Substitutions in an antibody Fv against an Actinomycetes head decoration protein

Target, the head decoration protein: MSPIADNLSNTAENRALDWLMGNATTAPTTPLKVALVTANGSDTTAGTEVTGGSYARKNMTVAAATNGATSNSADLSWTGMPAATVVGVEVWDNAGTPVRLWYGALTTPRTVAAGDELKIVAGSLSFSLA

Starting Fv, with heavy (H:) and light (L:) chains each numbered sequentially: VH: EVQLQQSGPVLVKPGASVKISCKASGYTYTFSVDHWVRQSNGKSLEWIGRIYIDDGDTSYKHNFKDKASLTVDKSSSTAYMELHSLTSEDSAVYYCARSSFGYWGQGTTLTVSS VL: QAVVTQESALTTSPGETVTLTCRSSTGAVTDEHDANWVQEKPDHLFTGLIAGSKYRFPGVPARFSGSLIGDKAALTITGAQTEDEAIYFCALEYNNQDVFGGGTKLTVL

Predicted structure:
């Protein structure tokens, strides 16, 4: 099942608008990272991130945007997961205090057993501005 | 506990294809990934590929892309590896392993002999 | 193209701490490589020990631990026992493919 990160955080919305309208703004610090959540957040509040096992946020590469859309350009893979039901994903930057940029629910939650693997296939984590 | 049961040993002639099965039992959750690995002459391990059980997505080591085809029947938690165009150099013990190599099958001995 | 290198053999004694290492030809081993450790005992008995550099599977004795040390993945056995005599393989992930090392034969005398 393909994850969809279709919501900008409130901070990312403001930064994108400031950039577009010619105001001062802050660029995200790369590499961007993907986090997995067991409860989804909102524009202003981060979800409940997976903890335990060998879980860590994973670096993401993205294709150049075309027609207001882009996606992850390589697979994202987690090994040694804790037992968890993953309901969504988030995109964070790599600042000293990381900033959440995107969030989105999975269309179907994924339950993994302790020690299991989880993969998001290249092209399946989609981002768009319409 | 968790057991991975592989199909029995196979003796075939060069040029043949074979299909090896790997069925999981004794678990409370569906495993996400089935890996395939071979060991020739009892030495090093060669990773062949993996298949994500839920959607059938696959990844192969480059030298096995035309040699192996991985499939899965997720309703029975059974993974399959078909090996094509076999030669004597493909003779080895083939293993399935699930989820970060945590759980291993008993192995399937493949002998390719003219 | 990546090569994963392990010590070919190590010898230890019961009660001692021994560390096996896993090196990548591409540079430092990080969490992005998802190091996995597997034990092979006689009669081709394979058991997963560690996933993702540090997760220990259920039923694996607590004396086994995984970590990243310097530029390598490491498997540490704290208080080795005679039954730990085995071959230990590591696998590193590169772009959704796994590469096994050559294995380390651990002798416990």
């Amino acid at each position: 099942m393909s994850p969809i990160a279709d919501n900008l955080s409130n901070t990312a919305e403001n930064r994108a608008l400031d950039w577009l309208m010619g105001n001062a703004t802050t660029a995200p610090t790369t590499p961007l990272k993907v986090a997995l959540v067991t409860a989804n957040g909102s524009d202003t509040t981060a979800g409940t991130e997976v903890t335990g096992g060998s879980y860590a946020r994973k670096n993401m590469t993205v294709a150049a945007a075309t027609n207001g859309a882009t996606s992850n350009s390589a697979d994202l893979s987690w090994t040694g997961m804790p037992a968890a039901t993953v309901v969504g994903v988030e995109v964070w930057d790599n600042a000293g205090t990381p900033v959440r940029l995107w969030y989105g629910a999975l269309t179907t939650p994924r339950t993994v057993a302790a020690g299991d693997e989880l993969k998001i296939v290249a092209g399946s984590l989609s981002f768009s501005l319409a | 506990e968790v057991q991975l049961q592989q199909s029995g040993p196979v003796l075939v002639k060069p040029g043949a294809s074979v299909k090896i099965s790997c069925k999981a039992s004794g678990y409370t959750y569906t495993f996400s990934v089935d890996h395939w690995v071979r060991q020739s002459n009892g030495k090093s391990l060669e990773w062949i590929g993996r298949i994500y059980i839920d959607d059938g997505d696959t990844s192969y080591k480059h030298n096995f892309k035309d040699k192996a085809s991985l499939t899965v029947d997720k309703s029975s938690s059974t993974a399959y590896m078909e090996l094509h165009s076999l030669t004597s150099e493909d003779s080895a013990v083939y293993y399935c392993a699930r989820s970060s190599f945590g759980y291993w099958g008993q192995g399937t001995t493949l002998t390719v002999s003219s | 193209q990546a090569v994963v290198t392990q010590e070919s053999a190590l010898t230890t004694s019961p009660g001692e701490t021994v560390t096996l290492t896993c090196r990548s030809s591409t540079g430092a081993v990080t969490d992005e490589h998802d190091a996995n450790w597997v034990q092979e005992k006689p009669d081709h008995l394979f058991t997963g020990l560690i996933a993702g550099s540090k997760y220990r599977f259920p039923g694996v004795p607590a004396r086994f631990s995984g970590s990243l040390i310097g530029d390598k993945a490491a498997l540490t056995i704290t208080g080795a026992q005679t039954e730990d005599e085995a071959i230990y393989f590591c696998a590193l992930e590169y772009n959704n493919q796994d590469v096994f090392g050559g294995g380390t034969k651990l002798t416990v005398l």

All structures here are computed, and every effect on binding is a prediction drawn from the modelled interface rather than a measurement.

Mutant 1. L:Ser53Thr changes a CDR-L2 serine that only grazes target Ser54. For this binder, the substitution is predicted to hinder binding. Threonine makes the same faint contact, but L:Asp31 loses its backbone hydrogen bond to target Lys58, and H:Arg50 comes near the like-charged target Lys119. The branched side chain may shift the fit, though the local contacts do not explain the loss. The starting design stays.

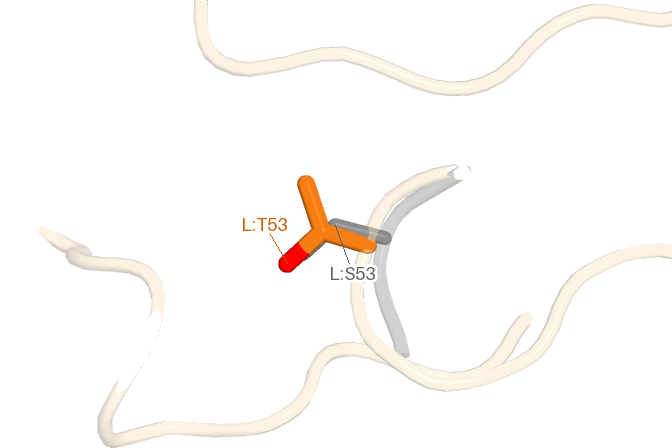
L:Ser53Thr, with the old side chain gray and the new one orange; target residues are blue in close-ups, but none is near enough to appear here. Throughout, dashed lines are the polar contacts of just the one model drawn; a bond that most other predictions lack is treated as absent in the text.

Mutant 2. H:Arg50Ser/H:Tyr52Arg/L:Tyr55Asp alters CDR-H2 and CDR-L2. H:Arg50 forms a salt bridge with target Glu117, which H:Tyr52 brushes. L:Tyr55 lies against target Gly53, Ala114 and Gly115, and its backbone hydrogen-bonds to target Ser54. Were the binder to take on these substitutions, the predicted result would be a large loss of binding. The mutant has no reliable pose, so its contacts are unknown. Removing both a charge pair and a broad aromatic surface could account for this, but their effects cannot be separated.

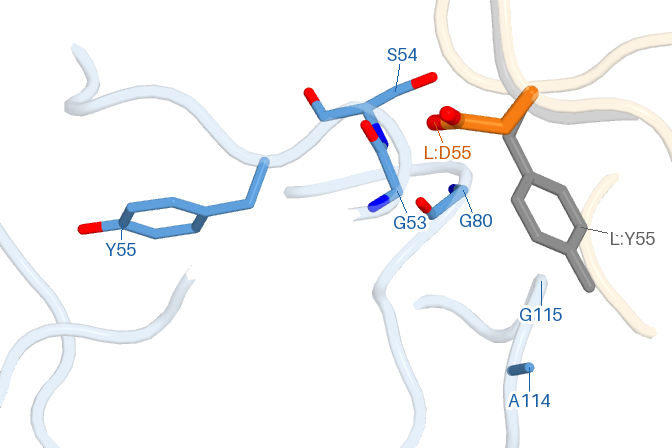
L:Tyr55Asp, laid onto the earlier design's pose, with target Gly53, Ser54, Tyr55, Gly80, Ala114 and Gly115.

Mutant 3. H:Phe31Leu/H:Asp54Asn/L:Tyr55Gly replaces a CDR-H1 residue that skims target Asp116, a CDR-H2 residue with no lasting contact, and the same CDR-L2 tyrosine. Against the target, this mutant is predicted to perform far worse than the best design so far, still the starting one. Its placement is uncertain. Both mutants lacking L:Tyr55 fare badly, which suggests that the exposed backbone of the target's glycine-containing loops suits a flat ring, although neither isolates the tyrosine.

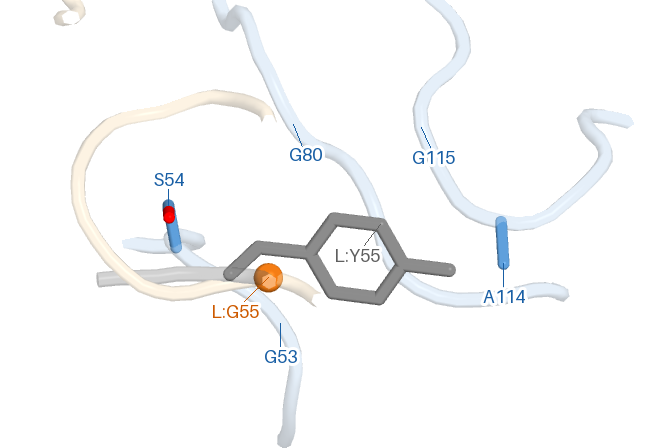
L:Tyr55Gly with target Gly53, Ser54, Gly80, Ala114 and Gly115.

Mutant 4. L:Glu32Asp shortens a CDR-L1 side chain that rests on target Asn59 and hydrogen-bonds to its backbone. The mutant shows reduced predicted binding and is set aside. Aspartate keeps those contacts and adds a hydrogen bond to the Asn59 side chain. Elsewhere, however, hydrogen bonds from H:Ser32 to target Asp116 and from L:Glu93 to target Ser77 disappear, and H:Asp57 approaches the like-charged target Asp75. The shorter residue may hold its partner at the expense of the wider fit.

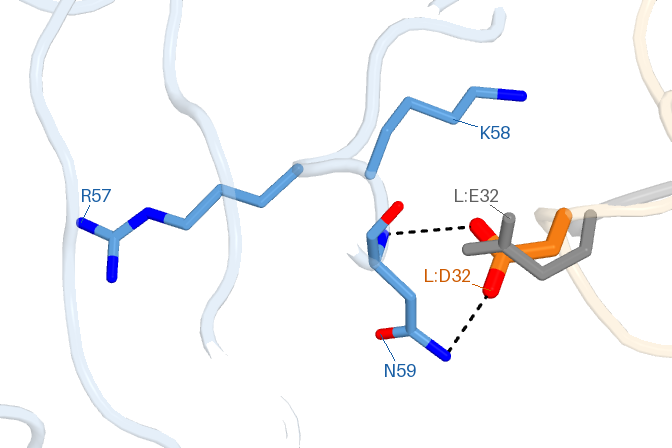
L:Glu32Asp with target Arg57, Lys58 and Asn59.

Mutant 5. H:Ser32Tyr enlarges a CDR-H1 serine that hydrogen-bonds to target Asp116, through both backbone and side chain, and to the backbone of target Glu117. Relative to the best design so far, predicted affinity decreases sharply. Tyrosine makes none of these bonds and only grazes Asp116. It has a hydroxyl too, but the ring probably carries that group too far out for a site that suits a short polar residue.

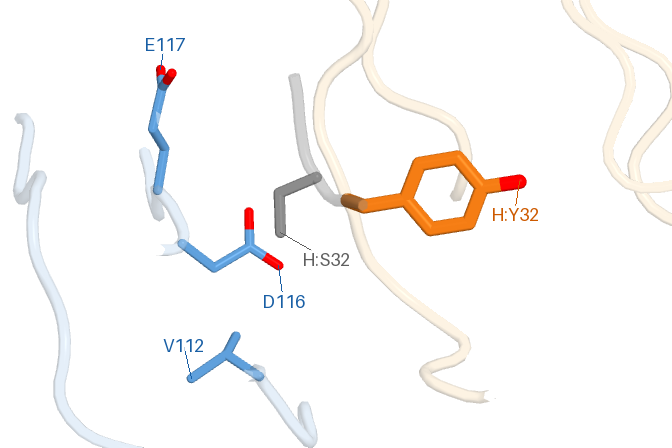
H:Ser32Tyr with target Val112, Asp116 and Glu117.

Mutant 6. L:Glu32Gln/L:His33Asn changes neighbors in CDR-L1: the glutamate that engages target Asn59 and a histidine with no persistent target contact. This form is predicted to perform better against the target than the best design so far, and both substitutions are carried forward. L:Gln32 hydrogen-bonds to the backbones of target Arg57 and Asn59 and lies along Lys58 and Asn59. L:Asn33 stays out of contact, and the H:Arg50 salt bridge to target Glu117 drops out of this model. Glutamine keeps glutamate's reach and can donate as well as accept hydrogen bonds, a plausible advantage against exposed backbone. An indirect contribution from L:Asn33 remains possible.

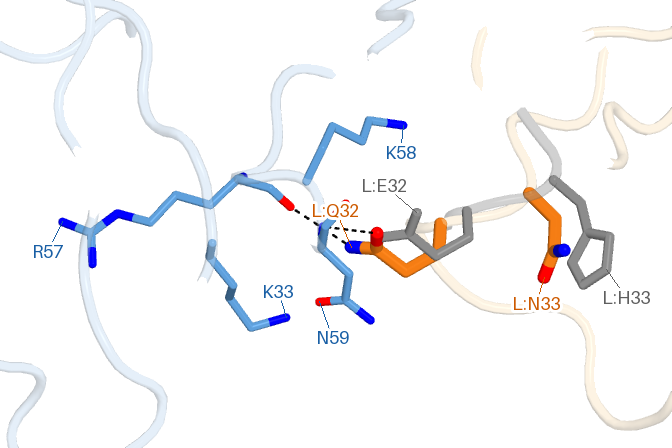
L:Glu32Gln/L:His33Asn with target Lys33, Arg57, Lys58 and Asn59.

Mutant 7. H:Ser100Val changes a CDR-H3 serine whose hydroxyl bonds to the backbones of target Gly80 and Gly115. The residue also sits against target Glu117 and hydrogen-bonds to it through its own backbone. In the model, the substitution hinders binding, so mutant 6 stays. Valine keeps the Glu117 contacts and touches target Thr79, but cannot bond to either glycine. H:Asp57 also loses its salt bridge to target Lys119. Added nonpolar contact seems a poor exchange for a hydroxyl that links two target loops.

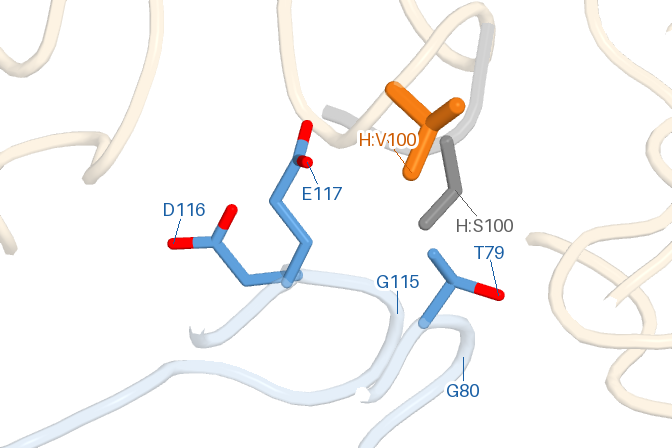
H:Ser100Val with target Thr79, Gly80, Gly115, Asp116 and Glu117.

Mutant 8. H:Asp55Tyr/H:Ser100His replaces a CDR-H2 aspartate that brushes target Met1, along with the same bridging serine. Adopting the pair would bring a predicted loss of binding. H:Tyr55 rests on Met1 and bonds to its backbone, while H:His100 touches target Thr79 and adds a hydrogen bond to Glu117. Salt bridges appear from H:Arg50 to target Asp75 and from L:Glu93 to target Lys119. Yet the glycine bonds and the H:Asp57 salt bridge vanish, as with valine, and so does the backbone bond from H:Ser32 to target Asp116. The shared losses point toward position 100, though H:Tyr55 may contribute.

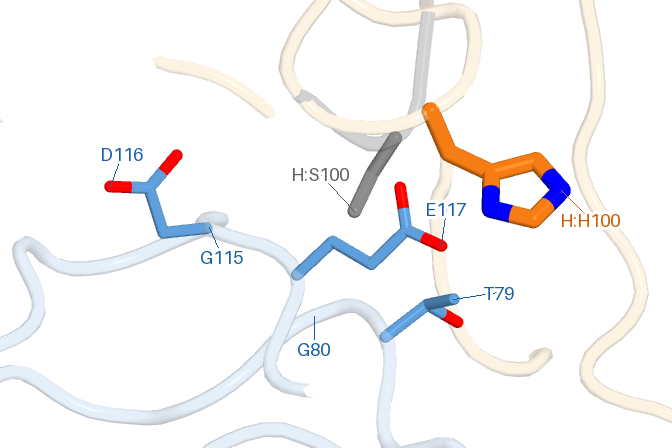
H:Ser100His with target Thr79, Gly80, Gly115, Asp116 and Glu117.

Mutant 9. H:Phe31Asp/L:Gly52Met changes the phenylalanine at the edge of target Asp116 and a CDR-L2 glycine whose backbone hydrogen-bonds to target Ser54. The mutant is predicted to perform far worse than the best design so far. The model cannot place it with confidence. Methionine may crowd a close backbone approach, and the new aspartate may repel Asp116; either or both could be responsible.

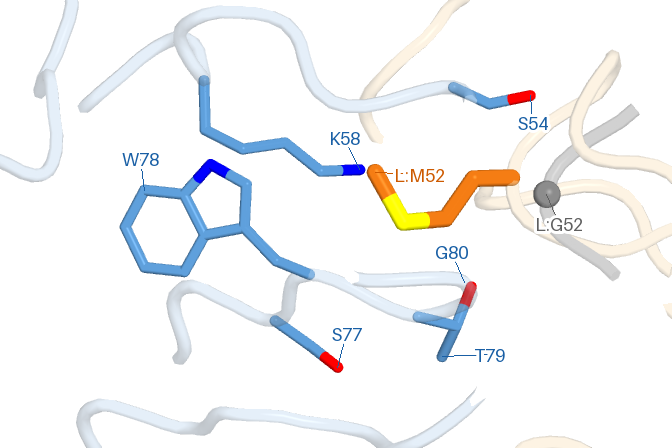
L:Gly52Met with target Ser54, Lys58, Ser77, Trp78, Thr79 and Gly80.

Mutant 10. H:Ser99Tyr/L:Gly52Ser replaces a CDR-H3 serine lying against target Asp116 and the glycine bonded to target Ser54. The mutant shows greatly reduced predicted binding, with no dependable pose. Both substitutions add bulk where the chains meet closely. Together with mutant 9, this hints that L:Gly52 has little room for any side chain, but the large H:Tyr99 could explain this result alone.

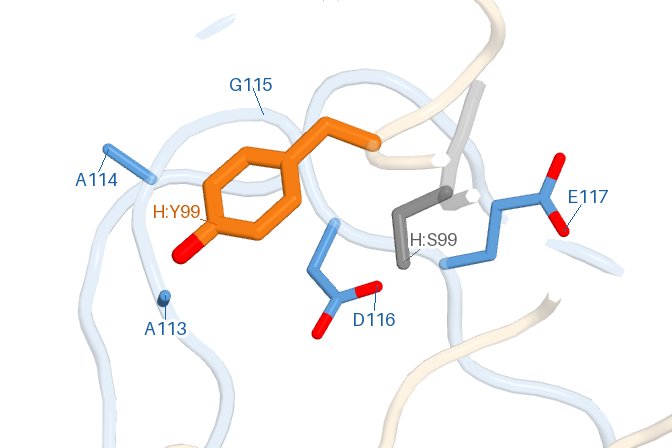
H:Ser99Tyr with target Ala113, Ala114, Gly115, Asp116 and Glu117.

Mutant 11. H:Tyr52Phe/H:Phe101Leu/L:Asp31Thr spans CDR-H2, CDR-H3 and CDR-L1. In mutant 6, H:Tyr52 leans on target Lys119, H:Phe101 grazes target Glu117, and L:Asp31 touches target Ala56 while its backbone bonds to target Lys58. Predicted affinity increases over that design, and all three substitutions are kept. H:Phe52 now covers target Glu117, Leu118 and Lys119, while H:Leu101 and L:Thr31 repeat their predecessors' contacts. Without its hydroxyl, the ring may settle more fully on the nonpolar parts of this stretch, but the gain belongs to the three together.

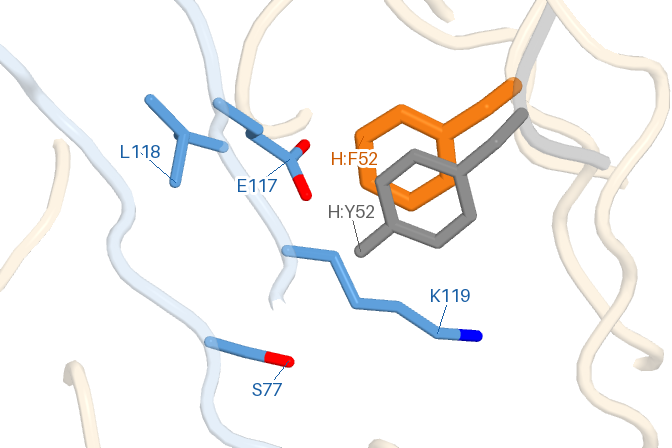
H:Tyr52Phe with target Ser77, Glu117, Leu118 and Lys119.

Mutant 12. L:Ala51Leu enlarges a framework residue just before CDR-L2 whose backbone hydrogen-bonds to target Ser54. This form is expected to perform far worse than the best design so far, now mutant 11. No trustworthy pose emerges. Leucine could make the same backbone bond in principle, so its bulk is the likely problem, either obstructing the target or displacing the adjoining loop.

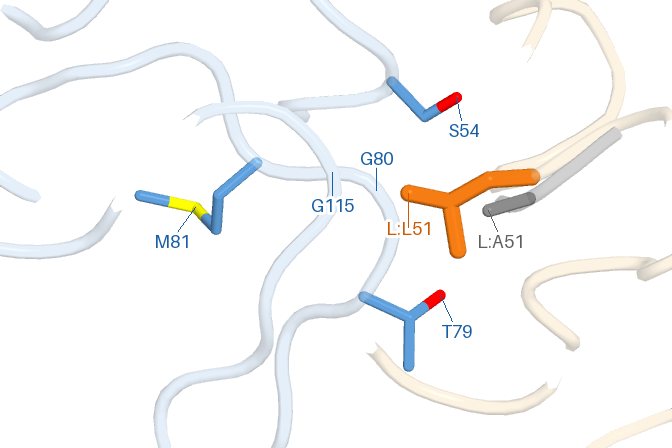
L:Ala51Leu, laid onto the earlier design's pose, with target Ser54, Thr79, Gly80, Met81 and Gly115.

Mutant 13. H:Arg50Glu/H:Ser100Lys/L:Gln32Trp changes three polar contacts. In mutant 11, H:Arg50 again pairs with target Glu117, bonds to Ser77 and lies near Lys119. H:Ser100 links target Gly80 and Gly115, and L:Gln32 bonds to the backbones of target Arg57 and Asn59. The combination is predicted to hinder binding severely, and the pose is unresolved. Glutamate would face the like-charged Glu117, lysine is far longer than the bridging serine, and tryptophan lacks glutamine's flexible amide. Their individual costs are unknown.

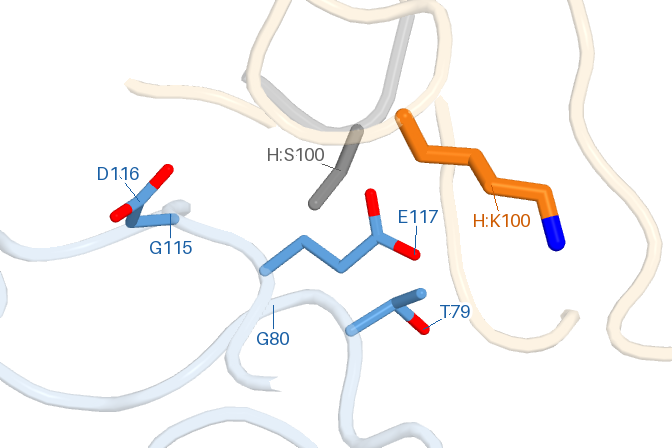
H:Ser100Lys with target Thr79, Gly80, Gly115, Asp116 and Glu117.

Mutant 14. H:Ser32Asn/H:Ser59Asp/L:Gln32Tyr replaces the serine bonded to target Asp116, a CDR-H2 serine bonded to target Lys119, and the glutamine spanning target Arg57 to Asn59. With these substitutions, the binder would suffer a large predicted loss of binding. H:Asn32 only skims Asp116. H:Asp59 gains a salt bridge to Lys119 but sits near the like-charged target Asp75. L:Tyr32 bonds to Asn59 but misses Arg57, and L:Thr31 loses hold of target Ala56 and Lys58. The missing Asp116 bonds echo mutant 5, suggesting that even asparagine fits poorly there, though all three changes may matter.

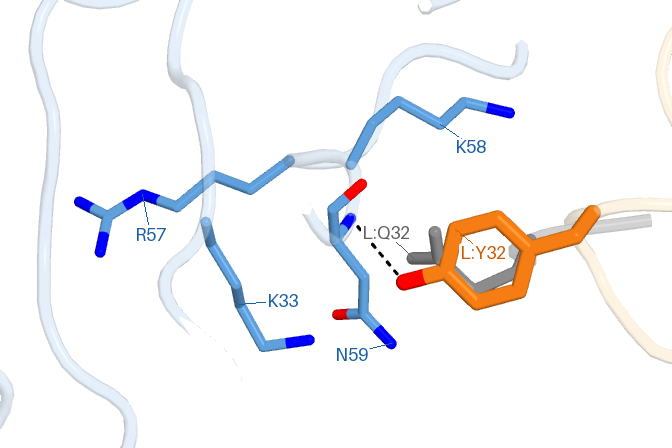
L:Gln32Tyr with target Lys33, Arg57, Lys58 and Asn59.

Mutant 15. H:Val33Ala trims a CDR-H1 valine that presses against target Glu117. The mutant is predicted to perform better than the best design so far and replaces it. Alanine only brushes target Asp116 and Glu117, and the hydrogen bond from L:Asn96 moves from the side chain of target Asp75 to its backbone. These contacts do not clearly explain the gain. A smaller residue may give Glu117 more room among its polar partners.

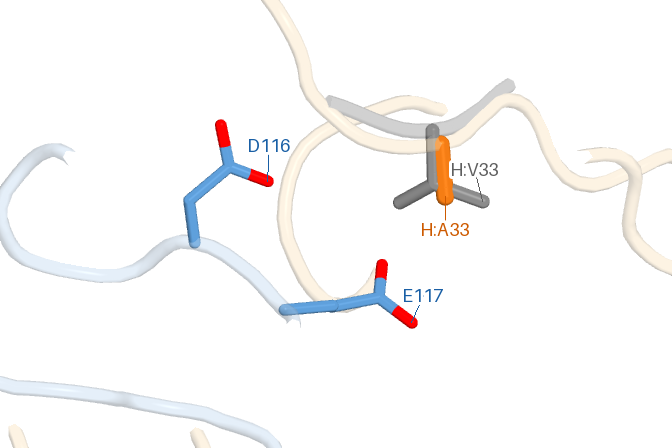
H:Val33Ala with target Asp116 and Glu117.

Mutant 15 is the best design overall, with a confidently modelled interface and far better predicted binding than the start. It carries H:Val33Ala/H:Tyr52Phe/H:Phe101Leu/L:Asp31Thr/L:Glu32Gln/L:His33Asn.

Final sequence: VH: EVQLQQSGPVLVKPGASVKISCKASGYTYTFSADHWVRQSNGKSLEWIGRIFIDDGDTSYKHNFKDKASLTVDKSSSTAYMELHSLTSEDSAVYYCARSSLGYWGQGTTLTVSS VL: QAVVTQESALTTSPGETVTLTCRSSTGAVTTQNDANWVQEKPDHLFTGLIAGSKYRFPGVPARFSGSLIGDKAALTITGAQTEDEAIYFCALEYNNQDVFGGGTKLTVL

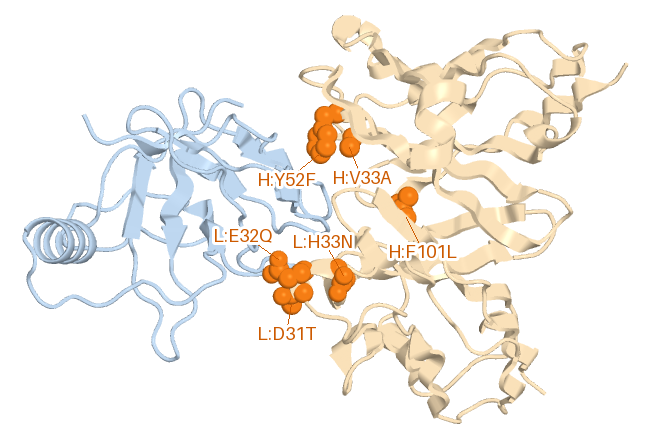
The whole final complex, with the target pale blue, the binder pale orange and side chains that differ from the start as orange spheres.

The predictions favor small polar residues around target Asp116 and Glu117. H:Ser32 and H:Ser99 bond to Asp116, and H:Ser100 links the backbones of target Gly80 and Gly115; single substitutions support serine at H:32 and H:100. Glu117 is met by H:His35 and the positive H:Arg50, with alanine preferred to valine at H:33. H:Phe52 covers target Glu117 to Lys119, and H:Asp57 and H:Ser59 supply polar partners for Lys119.

On the light chain, the favored design has small residues at L:Ala51 and L:Gly52, whose backbones bond to target Ser54, and the aromatic L:Tyr55 across the glycine-containing loops. The long, neutral amide of L:Gln32 reaches the backbone of target Arg57 and Asn59, L:Asp34 pairs with target Lys58, and L:Glu93 and L:Asn96 engage the target around Asp75 and Ser77. Several of these preferences rest only on modelled contacts or combined substitutions.

The predictions disfavor added bulk at H:Ser32, L:Ala51 and L:Ser53, replacing the H:Ser100 hydroxyl, shortening L:32 to aspartate and, less certainly, removing L:Tyr55, L:Gly52 or H:Arg50. They also caution against new local contacts that come at the cost of established hydrogen bonds elsewhere.